# Swaps in an antibody Fv against a VOC family protein

The binder covered a largely helical surface on a VOC family protein from a Nitrospinota bacterium. Two helical stretches and the neighboring strands and loops presented many acidic side chains, mixed with arginines and nonpolar patches.

Target sequence: MASDSPDSRPAVALGHVSLEVSDLPASAEFFTGLGMREIVLRDSFAVLELRGGSHLILNQAEGPVSPGTKVPFDLMVDDIEATRDAFEERGLSPSGFEKGQVHTEFTISGPDGCNVTMTSSHTSGRVV

Starting Fv: VH: QVQLQQSGPEDVKPGASVKISCKASGYKKSFLAHPLNWVKQSPGKGLEWLAHINLFLYAEYNPSLKSRATLTVDKSSSTVYLELRSLTSEDSSVYYCARGPWYGAKKPDSYWGQGTTVTVSS VL: DIVMTQTPSSLPVSLGDQASISCRSSQSFLYSSGKRYLEWYLQKPGQSPKLLIYKASNRLSGVPDRFSGSGSGTDFTLKISRVEAEDLGIYYCFQSLQLPPTFGAGTKLELK

The two are predicted to dock like this:
Amino acid sequence: MASDSPDSRPAVALGHVSLEVSDLPASAEFFTGLGMREIVLRDSFAVLELRGGSHLILNQAEGPVSPGTKVPFDLMVDDIEATRDAFEERGLSPSGFEKGQVHTEFTISGPDGCNVTMTSSHTSGRVV
Amino acid sequence: QVQLQQSGPEDVKPGASVKISCKASGYKKSFLAHPLNWVKQSPGKGLEWLAHINLFLYAEYNPSLKSRATLTVDKSSSTVYLELRSLTSEDSSVYYCARGPWYGAKKPDSYWGQGTTVTVSS
Amino acid sequence: DIVMTQTPSSLPVSLGDQASISCRSSQSFLYSSGKRYLEWYLQKPGQSPKLLIYKASNRLSGVPDRFSGSGSGTDFTLKISRVEAEDLGIYYCFQSLQLPPTFGAGTKLELK
Repeated sequence: MASDSPDSRPAVALGHVSLEVSDLPASAEFFTGLGMREIVLRDSFAVLELRGGSHLILNQAEGPVSPGTKVPFDLMVDDIEATRDAFEERGLSPSGFEKGQVHTEFTISGPDGCNVTMTSSHTSGRVV
Repeated sequence: QVQLQQSGPEDVKPGASVKISCKASGYKKSFLAHPLNWVKQSPGKGLEWLAHINLFLYAEYNPSLKSRATLTVDKSSSTVYLELRSLTSEDSSVYYCARGPWYGAKKPDSYWGQGTTVTVSS
Repeated sequence: DIVMTQTPSSLPVSLGDQASISCRSSQSFLYSSGKRYLEWYLQKPGQSPKLLIYKASNRLSGVPDRFSGSGSGTDFTLKISRVEAEDLGIYYCFQSLQLPPTFGAGTKLELK
């Protein structure tokens, strides 16, 4: 019921991205805390859902995961300042803001010491 | 120390709407750093989860509400509102707001408001 | 919806007794991660509910060590090793494994 207009969105969507993690329950809890929805959590993998229906697949690594590795995605939020304040309140120790030409961004560290970038929205309220 | 202060009792007629509030204080940076939940308790009965709203301002609702509820936020007053529409006698209950634990924190915490009594009588 | 069945509905005790409260889920928490979706609450007369146990077995800060939670799969237990007067009230288990999250019907811990 959100719209009766024809769907003008692009014909393709990002389906899945993957990340290897050392502590699957801890990583699933971390990413759902950032706003993802848990779909499945099993002993060797998890499926988390992002806005728009894309999935993040977390795979249980057999060995250590390199700290400081930048994850292969960023996470876009509607209110970057409010998000940073909330993450600071949670004790996630977010970085200061970095301002680029289009986006304002900050980073947090995940359970394996991976770097996750939070970025300001470029959608301007459009349904994408 | 985080505190959740709820609005006072409501006495309403069947078919009316009610809007009850939950005001947060004692937080450092963000009152929605953890989701704020609403829980219903009928007299002499158990607890029923109704809805929550998270830091991204996304709300989820128990299907049992049949789309009769809306959560809204006033950031300037750190207040979440629950609006319940088309009230019946089955909606007569105590309504709690609660901020549950976030298990990533070193010391998880949990806070509950004092409850708001809604009485629907003809 | 996941149904959480608590037994007994009423548990009369004397102070100093051990108390044991059962919670059974209509769906299994088979995976170890499922434990983080199981909590125990106490509601004393005239008060709001208070979280006691999170992740099935972890005591919230300030909760006495006479409280212990255990269980897995479909069966979870809250034990009180020596009941004190401040422990009287209604205990609820709670699952957030699936939407909607659901509470058990409650177990009233009361004096004989």

Binder residues are marked heavy or light and numbered sequentially along each chain; unmarked residues belong to the target. All structures and changes in binding came from calculation, not measurement.

## Heavy Y to N at position 27

Asparagine at heavy 27 left predicted binding essentially unchanged. The tyrosine had only grazed target E89, so there was probably little to lose, and the asparagine made no lasting contact. The swap was not kept.

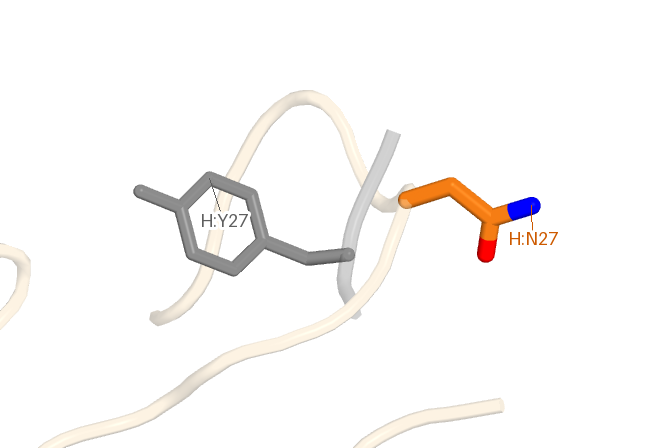
Heavy Y to N at position 27, old side chain gray and new orange; target residues, blue in close-ups, are too distant to appear. Only one of the repeated predictions is pictured each time, with dashes for its possible hydrogen bonds; the text follows the consensus of the predictions, so the two can differ.

## Heavy S to R at position 30 and W to R at position 102

With both arginines, computed binding went down sharply, and neither was kept. Heavy S30 had rested against target D85 and A86, and heavy W102 against R90 and L92. The candidate had no reliable pose. Crowding at heavy 30 or repulsion from R90 could have been responsible.

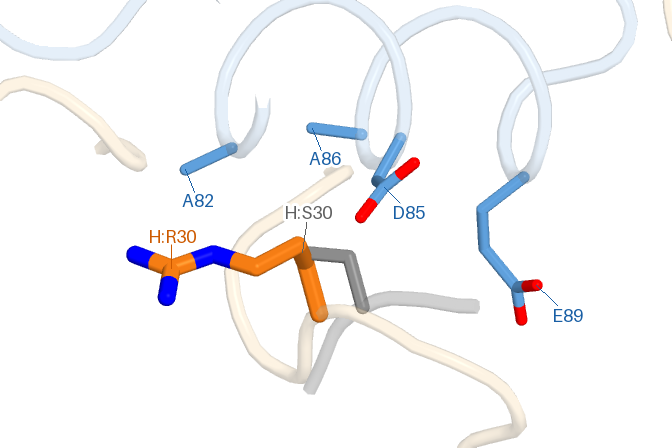
Heavy S to R at position 30, with target A82, D85, A86 and E89.

## Heavy Y to N at position 27 and K to R at position 29

The asparagine and arginine together made no appreciable difference to predicted binding and were set aside. Heavy K29 had touched target D85, paired with E88 and hydrogen-bonded through its backbone to E89. Arginine formed a salt bridge with D85 instead, apparently an even trade between acidic partners. Heavy N27 again stayed free of the target.

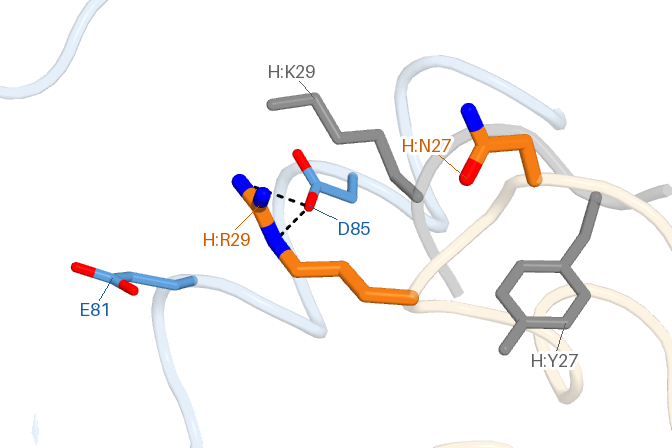
Heavy Y to N at position 27 and K to R at position 29, with target E81 and D85.

## Heavy Y to L at position 27 and G to M at position 104

The calculation strongly disfavored this leucine and methionine, so the starting design remained. Heavy Y27 and G104 had only brushed target E89 and E29, respectively. Such faint contacts did not explain the loss, and the candidate could not be placed with confidence.

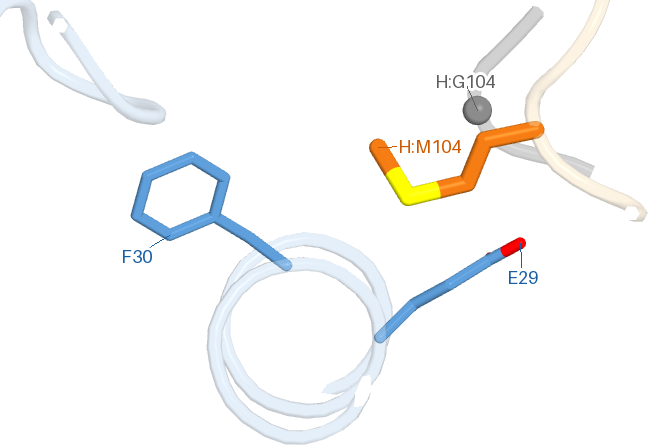
Heavy G to M at position 104, with target E29 and F30.

## Heavy F to Y at position 56 and light S to L at position 32

Computed binding went up greatly with the tyrosine and leucine, making this the best design so far. Heavy F56 had lain against target L34, G35 and V77. Tyrosine, which adds a hydroxyl to the ring, sat by D78 and D79 and hydrogen-bonded to T83.

Light L32 grazed target I39, where serine had lacked a stable contact, and neighboring light S33 gained hydrogen bonds to the I39 backbone. Either swap could have supplied the gain.

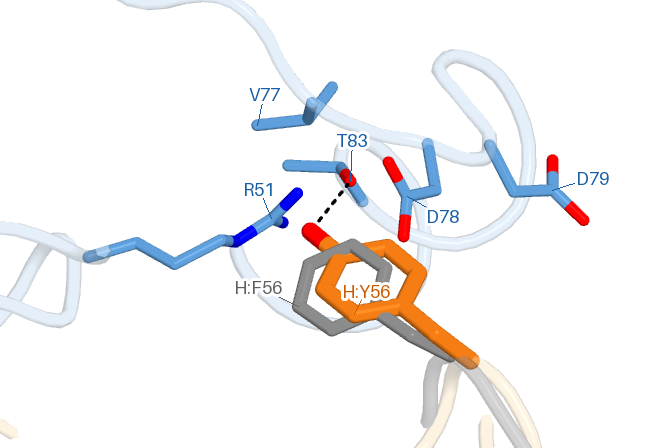
Heavy F to Y at position 56, with target V77, D78, D79 and T83.

## Heavy L to D at position 55 and light Y to V at position 37

The aspartate and valine were predicted to impair binding severely and were dropped. Heavy L55 had touched target A82, while light Y37 lay against R37 and hydrogen-bonded to the E38 backbone. No dependable pose emerged. A charge beside nonpolar A82 may have been costly, although the swaps were not separated.

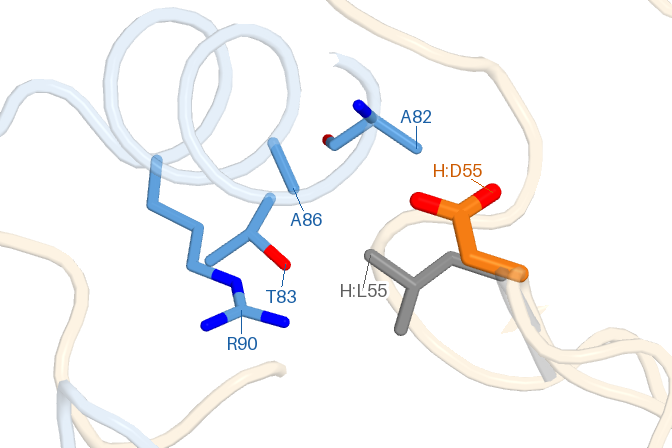
Heavy L to D at position 55, with target A82, T83, A86 and R90.

## Heavy A to L at position 33 and light L to S at position 30

Predicted binding was greatly reduced by this leucine and serine, and neither was retained. Heavy A33 had nestled against target A86 and E89, its backbone hydrogen-bonded to R90; light L30 had no persistent contact. The new pose was uncertain. Leucine may have crowded the helix, or serine may have unsettled the light-chain loop.

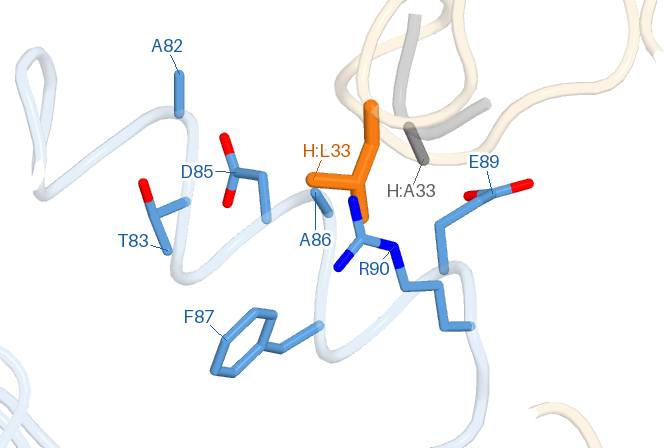
Heavy A to L at position 33, with target A86, E89 and R90.

## Heavy L to N at position 55

Asparagine alone at heavy 55 sent computed binding steeply down, so leucine stayed. Leucine had contacted target A82, whereas this candidate found no convincing pose. Asparagine is similar in size but polar, which suggested that the site needed nonpolar contact and that the earlier aspartate could have done harm by itself.

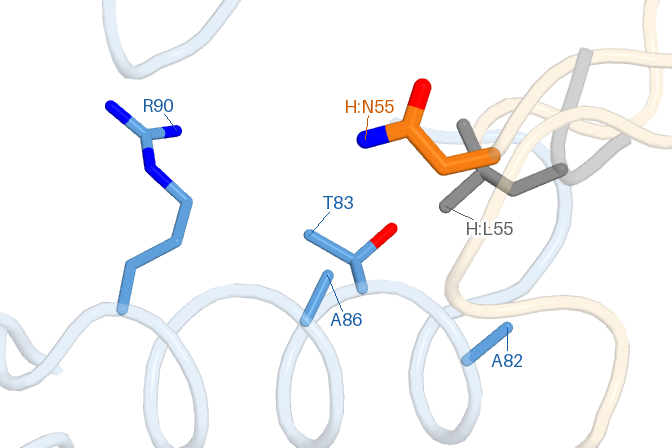
Heavy L to N at position 55, with target A82, T83, A86 and R90.

## Heavy L to R at position 55 and light R to K at position 36

This arginine and lysine were heavily disfavored by the calculation and discarded. Light R36 had formed salt bridges with target E29 and E38 and a hydrogen bond with T32, a network that lysine might not sustain. Heavy R55 again put a charge where leucine had met A82. No trustworthy pose was available to distinguish these explanations.

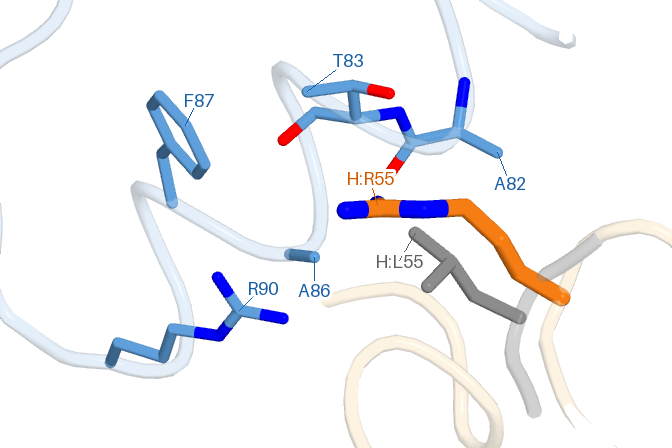
Heavy L to R at position 55, with target A82, A86, F87 and R90.

## Heavy G to A at position 104 and A to S at position 105

Predicted binding held level with the alanine and serine, which were not carried forward. Heavy G104 had skimmed target E29 and G33, and alanine still only skimmed E29. Heavy S105 lost a faint contact with R90. These small swaps seemed to add little contact surface.

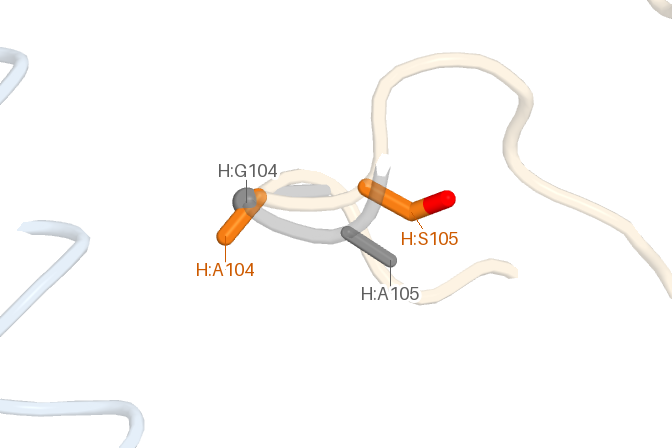
Heavy G to A at position 104 and A to S at position 105, with no target residue near enough to draw.

## Light Y to F at position 31 and Y to V at position 37

Replacing both tyrosines left computed binding about the same, and the best design so far stood. Light F31 settled against target E38 and I39, where tyrosine had been loosely engaged. Light V37 gave up the contacts with R37 and the E38 backbone. Gain and loss may have balanced.

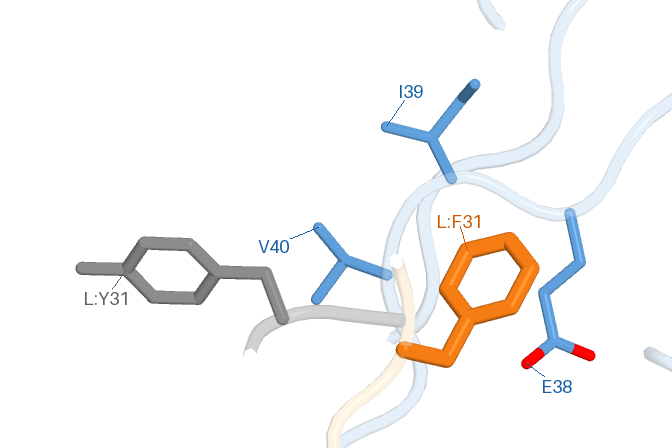
Light Y to F at position 31, with target E38, I39 and V40.

## Heavy H to F at position 34 and P to L at position 108

The phenylalanine and leucine were predicted to improve binding, and both joined the best design so far. Heavy H34 had scarcely reached target R90, whereas phenylalanine lay against E89 and R90, plausibly using their nonpolar stems. Heavy 108 made no stable target contact before or after, but removing proline could have reshaped its loop, so credit remained unresolved. Elsewhere, light K35 gained a salt bridge with E38, while light S33 lost its hold there.

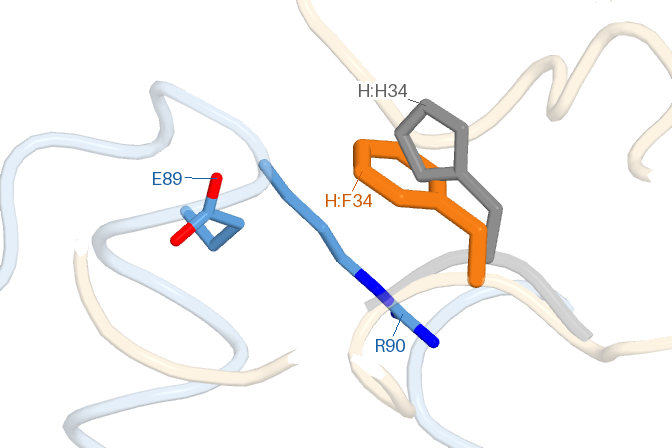
Heavy H to F at position 34, with target E89 and R90.

## Heavy W to E at position 102

Glutamate at heavy 102 drastically reduced predicted binding and was rejected. Tryptophan had spanned target G33 and R90, and without it the pose was unresolved. Although glutamate could in principle pair with arginine, a broad ring appeared to matter more than complementary charge.

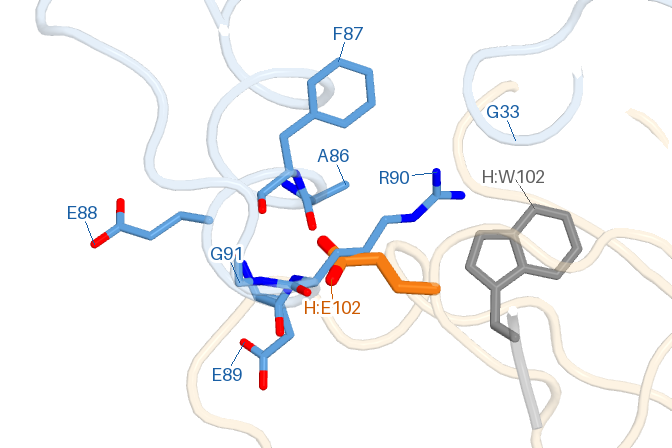
Heavy W to E at position 102, with target G33, F87 and R90.

## Heavy G to L at position 104

With leucine at heavy 104, computed binding went up, and the candidate became the best design so far. Glycine had only brushed target L92; leucine pressed against E29, probably adding nonpolar contact along its side chain. Heavy L55 also gained contact with F87 and heavy K75 a salt bridge with D79, while heavy A105 and K106 lost contacts with R90.

Size alone may not explain this, since the candidate with methionine had fared badly. That could have reflected methionine's longer, unbranched shape or the accompanying swap.

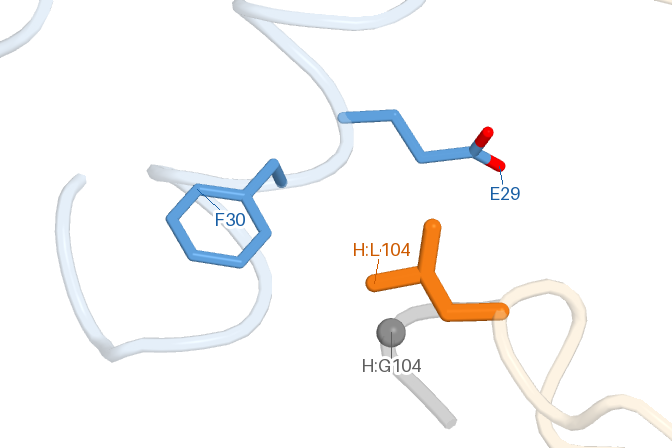
Heavy G to L at position 104, with target E29 and F30.

## Heavy L to P at position 55

Proline at heavy 55 was predicted to impair binding greatly and was not adopted. Leucine had covered target A86 and F87, but proline merely grazed R90. Though nonpolar, proline probably lacked the reach, and it may also have distorted the loop.

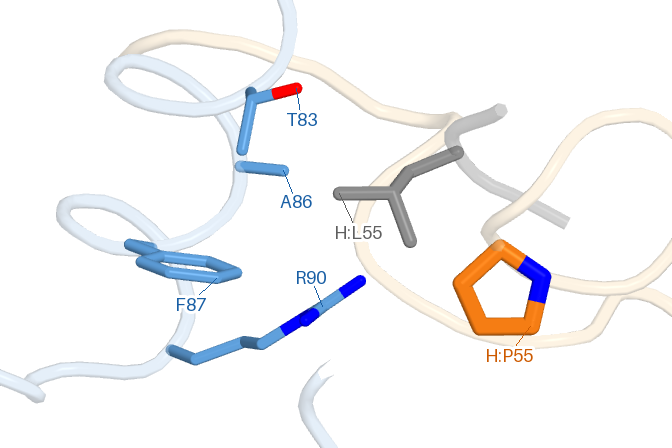
Heavy L to P at position 55, with target A86, F87 and R90.

## Heavy Y to V at position 56 and W to V at position 102

The two valines lowered predicted binding and were left out. Heavy Y56 had touched target L34 and V77 and hydrogen-bonded to the L34 backbone; valine kept none of this. Heavy V102 retained contact with R90 but lost G33, and the pose shifted. The shorter side chains apparently could not replace the rings, though each one's share was unknown.

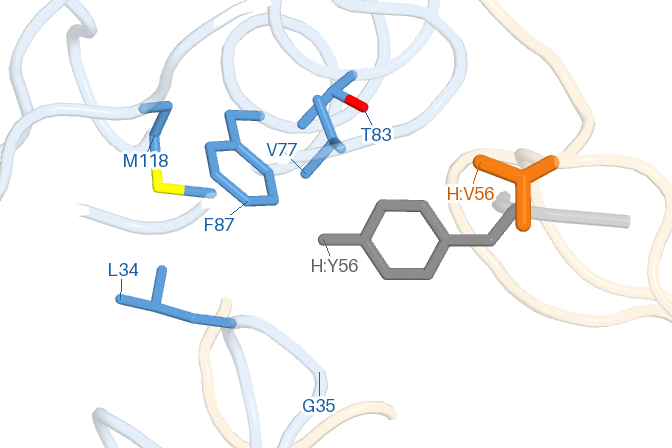
Heavy Y to V at position 56, with target L34, G35 and V77.

## The combined swaps

The best design overall had far better predicted binding than the start. Its heavy chain carried H to F at position 34, F to Y at position 56, G to L at position 104 and P to L at position 108, and its light chain S to L at position 32.

Final Fv: VH: QVQLQQSGPEDVKPGASVKISCKASGYKKSFLAFPLNWVKQSPGKGLEWLAHINLYLYAEYNPSLKSRATLTVDKSSSTVYLELRSLTSEDSSVYYCARGPWYLAKKLDSYWGQGTTVTVSS VL: DIVMTQTPSSLPVSLGDQASISCRSSQSFLYLSGKRYLEWYLQKPGQSPKLLIYKASNRLSGVPDRFSGSGSGTDFTLKISRVEAEDLGIYYCFQSLQLPPTFGAGTKLELK

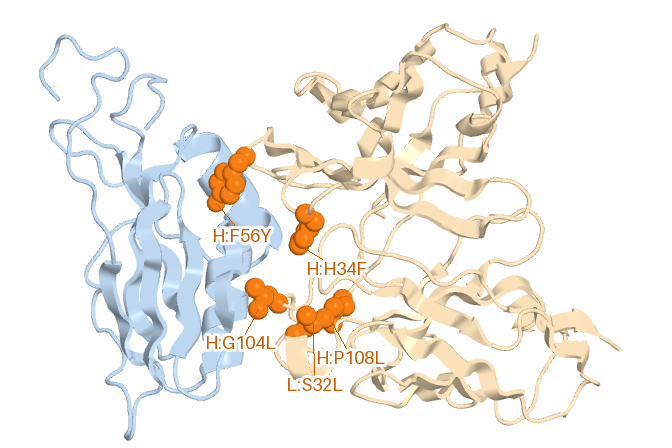
The final complex, target pale blue and binder pale orange, with side chains that differ from the start as orange spheres.

The predictions favored nonpolar and aromatic contact with this target, even against its charged residues. Single swaps supported leucine at heavy 55 against target A86 and F87, tryptophan at heavy 102 across G33 and R90, and leucine at heavy 104 against E29. Paired swaps suggested, less firmly, phenylalanine at heavy 34, tyrosine at heavy 56, and small residues at heavy 30 and 33 beside A86. Around this core, heavy K75, light K35 and light K55 paired with target D79, E38 and E29, respectively.

The calculation disfavored polar or charged residues and proline at heavy 55, charge at heavy 102, and shrinking the rings at heavy 56 and 102 together.